Student: The target is the heme-degrading monooxygenase HmoA from Paenibacillaceae: MISEVASLYIIDGLASEFESQFRRASPLLSGSRGYISHELHKCIEERNKYLLMIKWRSVSDHLISFKQSTAYEEWRLMLAPFFDSAVEAEHYISIRLPSTNSDTSKVSEGPI

The starting binder is a nanobody, numbered sequentially along its chain: EVQLVESGGGLVQAGGSLRLSCVASGIISYNHILAWYRQPPGNERDWVATIGGPITLYADSVKGRFTVSRDNAKNTLYLQMNSLEPEDTATYYCWDVDRRIWGQGTLVTVSS

The predicted pose of the binder on its target:
């Protein structure tokens, strides 16, 4: 499982239309082989800035299946006209983090 | 440096037609994403239509009335506007999505 993360910067004045087009484009992602989920987050601190997060089963599903598909071409056509700058996507694997402060063992005072 | 120049705007009565042209000083390839936007007087810029490869997309307000097309041999993008209404009054801009450059705009006024 990998996470694809991209910051999206939208042309001023077009944020509402971008969100509408994104909703229409979402089935192009969710219908793709290896798709798990996606989220679009609007930045609180910066107007017209969004974070797109997509989870895929594998790198090959993302890089080979989707990016070479007609669904990707349509997705790009629907959304790219709204971007104020080039989109740079990065890909991540989760690093499992043990709980270092999971203290369920507060020393019991025992039977005695 | 690529420049875009719109032309074909003017005054037209409601129900009329106009054809806008956008000439690029650089090459427009088949896969180049190009778009039309418009800015009504005193309002924000609105997306109108997008073309890239074989795909065309239209804003809901213009579907069935407007047609985007291009002639790559002439490096020209077109917008055929039929059944014009007073709310179509705006300055129309072409946008080269891939190069992120705007044209200067051409004014369309639709009188009732």
């Amino acid at each position: 499982m990998i996470s694809e993360v991209a910051s999206l910067y939208i042309i001023d004045g077009l944020a509402s239309e971008f969100e509408s087009q994104f909703r229409r484009a979402s089935p192009l992602l969710s219908g793709s082989r290896g798709y798990i989920s996606h989220e679009l987050h609007k930045c609180i601190e910066e107007r017209n800035k969004y974070l797109l997060m997509i989870k895929w089963r594998s790198v090959s599903d993302h890089l080979i299946s989707f990016k070479q598909s007609t669904a990707y071409e349509e997705w790009r056509l629907m959304l790219a006209p709204f971007f104020d700058s080039a989109v740079e996507a990065e890909h991540y694997i989760s690093i499992r983090l043990p709980s270092t402060n999971s203290d369920t063992s507060k020393v019991s005072e025992g039977p005695i | 440096e690529v420049q875009l120049v719109e032309s074909g705007g003017g005054l037209v009565q409601a129900g009329g037609s106009l054809r806008l042209s956008c000439v690029a000083s650089g090459i427009i390839s088949y896969n180049h994403i190009l778009a039309w936007y418009r800015q009504p007087p005193g309002n924000e810029r609105d997306w109108v239509a997008t073309i890239g490869g074989p795909i065309t997309l239209y804003a809901d307000s213009v579907k069935g009335r407007f047609t985007v097309s291009r002639d790559n041999a002439k490096n020209t993008l077109y917008l055929q506007m039929n059944s014009l209404e007073p709310e179509d009054t705006a300055t129309y801009y072409c946008w080269d999505v891939d190069r992120r450059i705007w044209g200067q705009g051409t004014l369309v006024t639709v009188s009732s």

How does it sit?

Tutor: All structures and outcomes here are computed by a model, with no laboratory measurement. The binder's Ile33, Thr50, Ile55, Leu57 and Val97 cover a helical stretch of the target around Leu77 and Pro81. Its Tyr37 and Trp47 reach target Leu14 and Phe82, respectively, while Trp95 and Trp102 rest on target Ile11. Binder Asp60 and Asp98 form salt bridges with target Arg24 and Arg76.

Student: What does Thr50Ile do, in CDR2?

Tutor: It is computed to be strongly unfavorable. Thr50 lies against target Leu77 and Pro81, but with isoleucine the model finds no reliable binding arrangement. Extra bulk or the missing hydroxyl could be responsible.

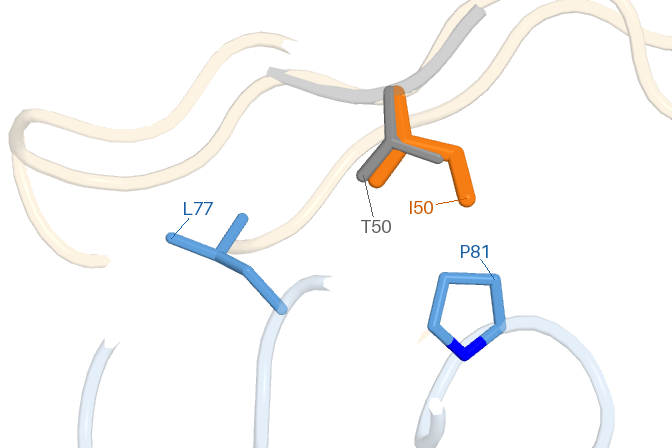
Thr50Ile, overlaid on the earlier pose near target Leu77 and Pro81, with the old side chain gray, the new one orange and target residues blue. Only one of the repeated predictions is pictured each time, with dashes for its possible hydrogen bonds; a bond that most other predictions lack is treated as absent in the text.

Student: And Ile55Arg, in the same loop?

Tutor: That replacement is computed to be favorable. Isoleucine only rests against target Glu74 and Leu77. Arginine keeps the Leu77 contact and forms a salt bridge with Glu74, which probably explains the gain. This mutant becomes the working design.

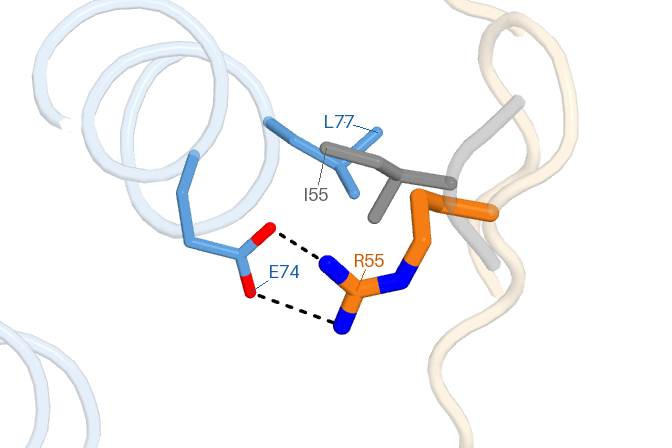
Ile55Arg beside target Glu74 and Leu77.

Student: What about Arg100Lys, in CDR3?

Tutor: The computed effect is neutral, so Arg100 stays. Both side chains touch target Ser85, and the hydrogen bond to the target's backbone simply moves from Ser85 to Phe83.

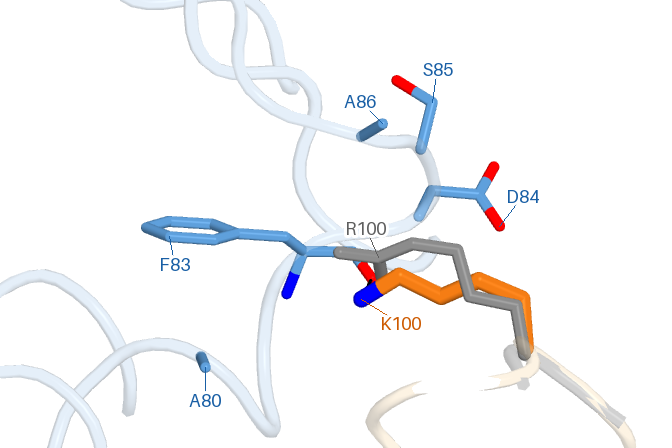
Arg100Lys near target Ala80 and residues Phe83 to Ala86.

Student: How does Thr50Tyr fare?

Tutor: It is computed to be very unfavorable. Threonine's fit against target Leu77 and Pro81 gives way to an uncertain placement of the binder. A large ring may be hard to accommodate there.

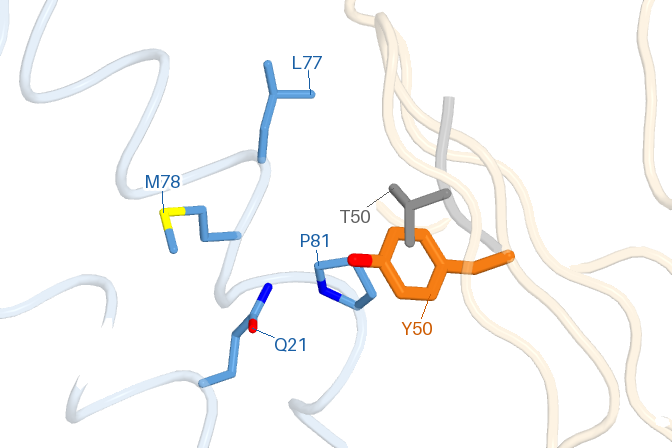
Thr50Tyr with target Gln21, Leu77, Met78 and Pro81.

Student: What happens with Gly52Asn, in CDR2?

Tutor: This mutant is computed to be unfavorable. Asparagine, like glycine, only grazes target Leu77, and binder Ile33 loses its hold on that leucine. Adding a side chain may disturb the neighboring loops.

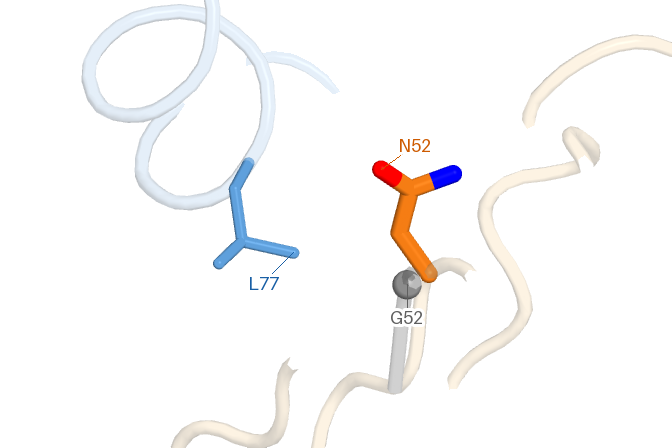
Gly52Asn near target Leu77.

Student: And Thr50Ile together with Gly52Pro?

Tutor: The pair is computed to be strongly unfavorable. Both original residues face target Leu77, Gly52 only marginally, and the mutant has no dependable pose. Thr50Ile does similar damage alone, so proline's share is unknown.

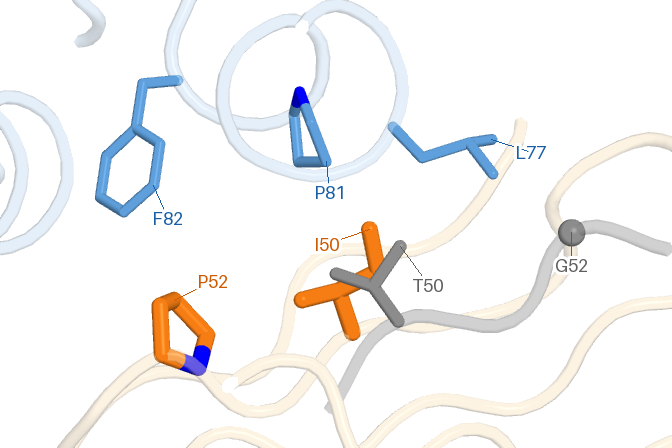
Thr50Ile and Gly52Pro with target Leu77, Pro81 and Phe82.

Student: What does Asp98Glu do in CDR3?

Tutor: It is computed to make little difference. Either acid forms a salt bridge with target Arg76, so the extra length seems tolerated. The working design keeps Asp98.

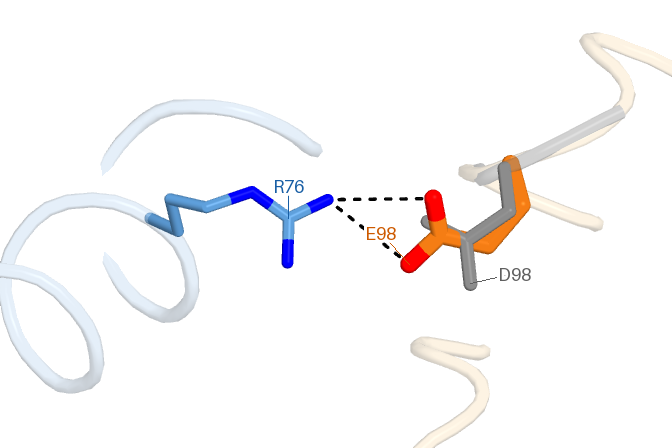
Asp98Glu beside target Arg76.

Student: How about Thr50Val?

Tutor: Valine is computed to be very unfavorable. It touches target Leu77 and Pro81 just as threonine does, so the contacts don't explain the drop. Since the two are nearly the same size, I infer that threonine's hydroxyl matters.

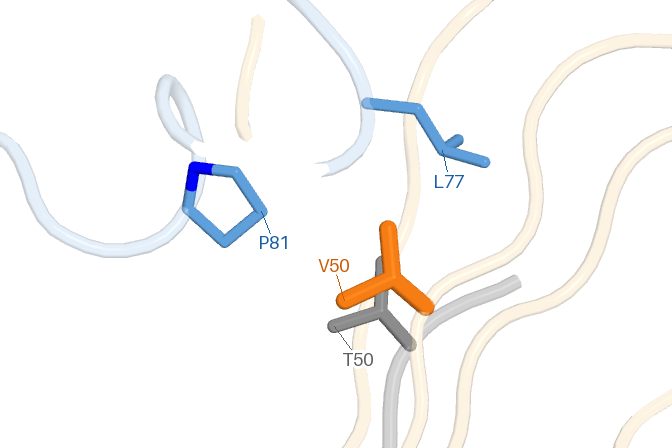
Thr50Val against target Leu77 and Pro81.

Student: And Gly52Ile?

Tutor: The computed effect is strongly unfavorable. Isoleucine presses on target Leu77, which glycine hardly reaches, but binder Ile33 and Arg55 both lose their contact with it. As with asparagine, a side chain here seems to unsettle the existing packing.

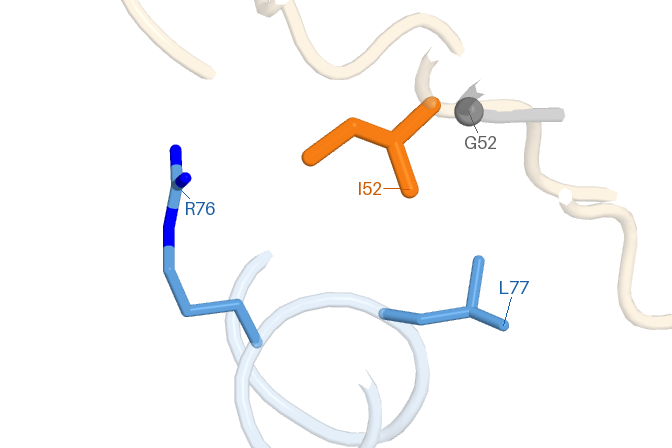
Gly52Ile with target Arg76 and Leu77.

Student: What comes of Arg100Phe?

Tutor: It is computed to be neutral, and arginine remains. The ring lies along the target loop from Phe83 to Ala86 but gives up arginine's hydrogen bond to the Ser85 backbone. Broader packing may offset that loss.

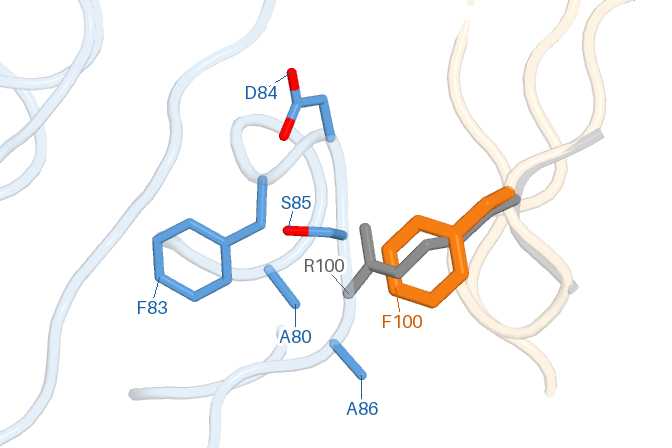
Arg100Phe near target Ala80 and residues Phe83 to Ala86.

Student: What about Ile51Ala, in CDR2?

Tutor: No real change is computed. Both residues merely brush target Leu77, so this side chain probably contributes little to the interface. Ile51 is retained.

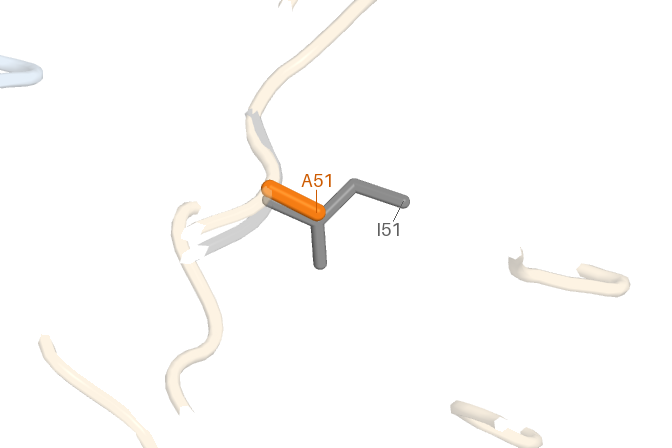
Ile51Ala, with no target residue close enough to be drawn.

Student: How does Ile33Lys do, in CDR1?

Tutor: That mutant is computed to be highly unfavorable. Ile33 nestles against target Arg76 and Leu77, whereas lysine leaves the binder's placement uncertain. A positive charge beside an arginine and a greasy leucine is plausibly a poor match.

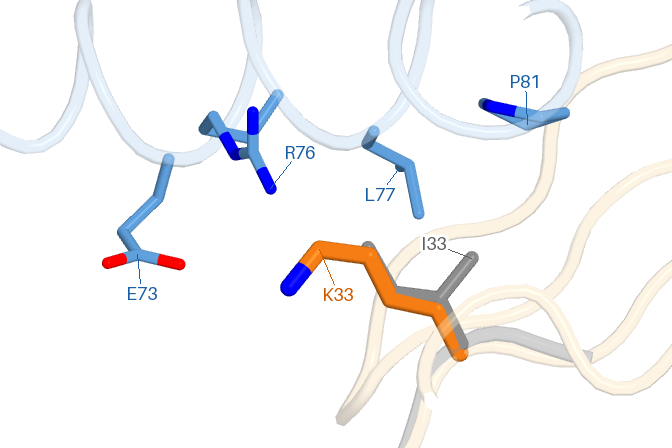
Ile33Lys with target Glu73, Arg76, Leu77 and Pro81.

Student: And Ala35Gly, also in CDR1?

Tutor: It is computed to be favorable, and Gly35 joins Arg55 in the working design. Neither alanine nor glycine touches the target consistently, so contacts offer no explanation. Removing the methyl group might let nearby binder residues settle differently.

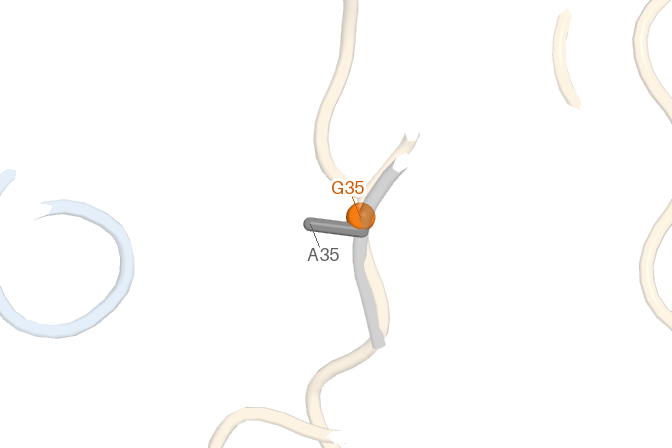
Ala35Gly, with no target residue near enough to be shown.

Student: With Gly35 present, what does Arg100Lys do?

Tutor: Again the computed effect is neutral. The backbone hydrogen bond shifts from target Ser85 to Phe83, and lysine touches Asp84 as well as Ser85. The working design still has Arg100.

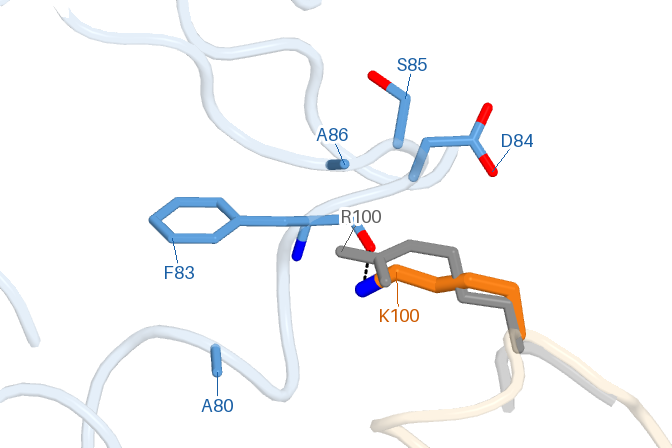
Arg100Lys beside target Ala80 and residues Phe83 to Ala86.

Student: What about Asp98Trp?

Tutor: This replacement is computed to be unfavorable. The salt bridge with target Arg76 disappears, tryptophan scarcely reaches that residue, and binder Ile33 loses contact with it too. Given that glutamate is tolerated, negative charge seems to be what counts.

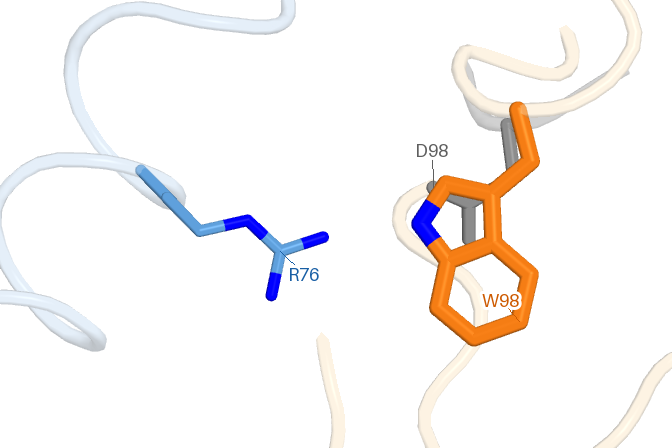
Asp98Trp near target Arg76.

Student: What happens with Arg55Lys plus Trp95Phe, in CDR3?

Tutor: Together they are computed to be favorable, and both enter the working design. In the Gly35 background, Arg55 touches target Leu77 without bridging to Glu74, while lysine does both. Phe95 sits on target Ile11, as tryptophan does. The regained salt bridge may help, but neither replacement can be credited separately.

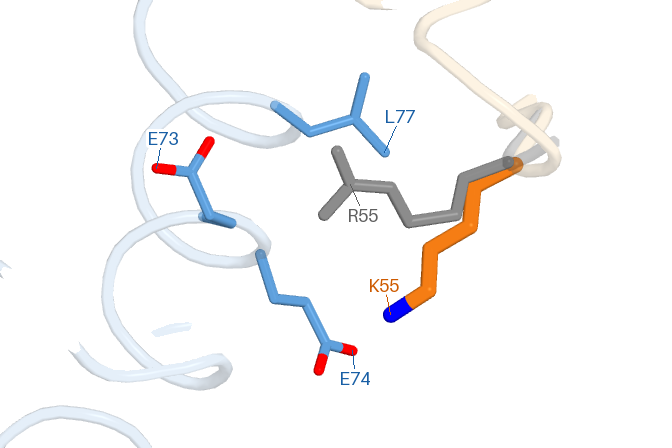
Arg55Lys with target Glu73, Glu74 and Leu77.

Student: How does Thr50Trp turn out?

Tutor: It is computed to be strongly unfavorable. Tryptophan adds target Met78 and Phe82 to threonine's partners, Leu77 and Pro81. However, binder Trp47 loses target Phe82, and binder Glu44 loses its hydrogen bond to the target's Gly13 backbone, though it also escapes the like charge of Asp12. The ring probably shifts the binder, costing contacts elsewhere.

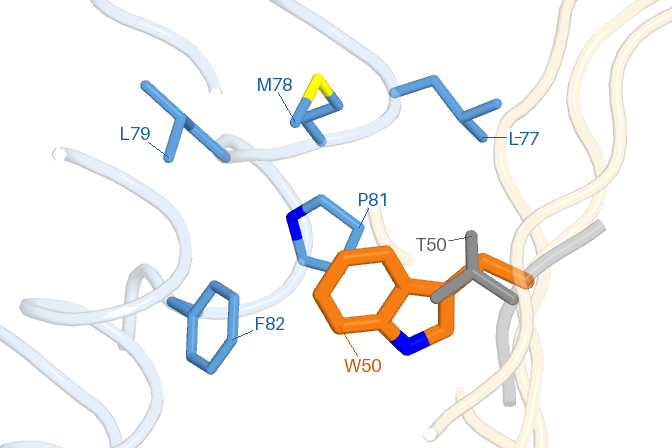
Thr50Trp with target Leu77, Met78, Leu79, Pro81 and Phe82.

Student: And Lys55Ile with Phe95Trp?

Tutor: That combination is computed to be unfavorable, so Lys55 and Phe95 stay. Isoleucine keeps target Leu77 but cannot form the salt bridge with Glu74, while either ring at position 95 rests on target Ile11. The lost charge pair is a likely cause, in keeping with Ile55Arg, though the two replacements aren't separated here.

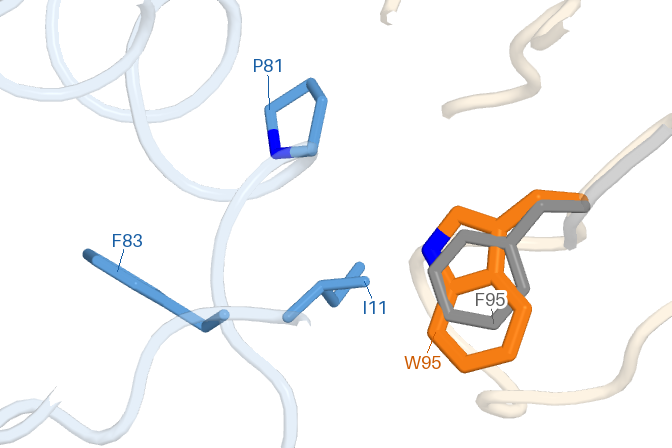
Phe95Trp with target Ile11, Pro81 and Phe83.

Student: Which design comes out best overall?

Tutor: The one carrying Ala35Gly, Ile55Lys and Trp95Phe. It is computed to be far more favorable than the start, with a confidently predicted interface. Its sequence is: EVQLVESGGGLVQAGGSLRLSCVASGIISYNHILGWYRQPPGNERDWVATIGGPKTLYADSVKGRFTVSRDNAKNTLYLQMNSLEPEDTATYYCFDVDRRIWGQGTLVTVSS

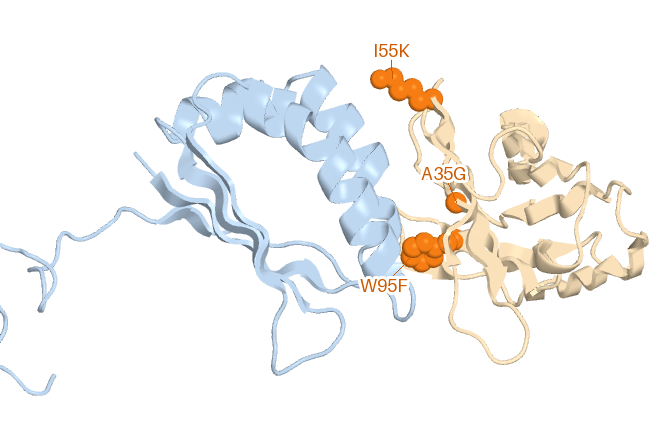
The whole final complex, with the target pale blue, the binder pale orange and side chains that differ from the start as orange spheres.

Student: So what does this target want from a binder?

Tutor: The predictions favor close, uncrowded packing around target Leu77 and Pro81, using binder Ile33, Thr50, Leu57 and Val97. Threonine is preferred at position 50 over every alternative tried, and glycine at 52 and 35.

Around that patch, they favor complementary charges: a basic side chain at binder position 55 for target Glu74, and an acid at 98 for target Arg76. Binder Asp60 also pairs with target Arg24, and the aromatic Tyr37, Trp47, Phe95 and Trp102 cover target Leu14, Phe82 and Ile11, although of these only position 95 is varied. Position 100 tolerates lysine or phenylalanine, and 51 tolerates alanine.

The predictions argue against lysine at 33, a bulky neutral residue at 98, and hydrophobic or larger replacements at 50 and 52, where a new contact can come at the expense of existing ones.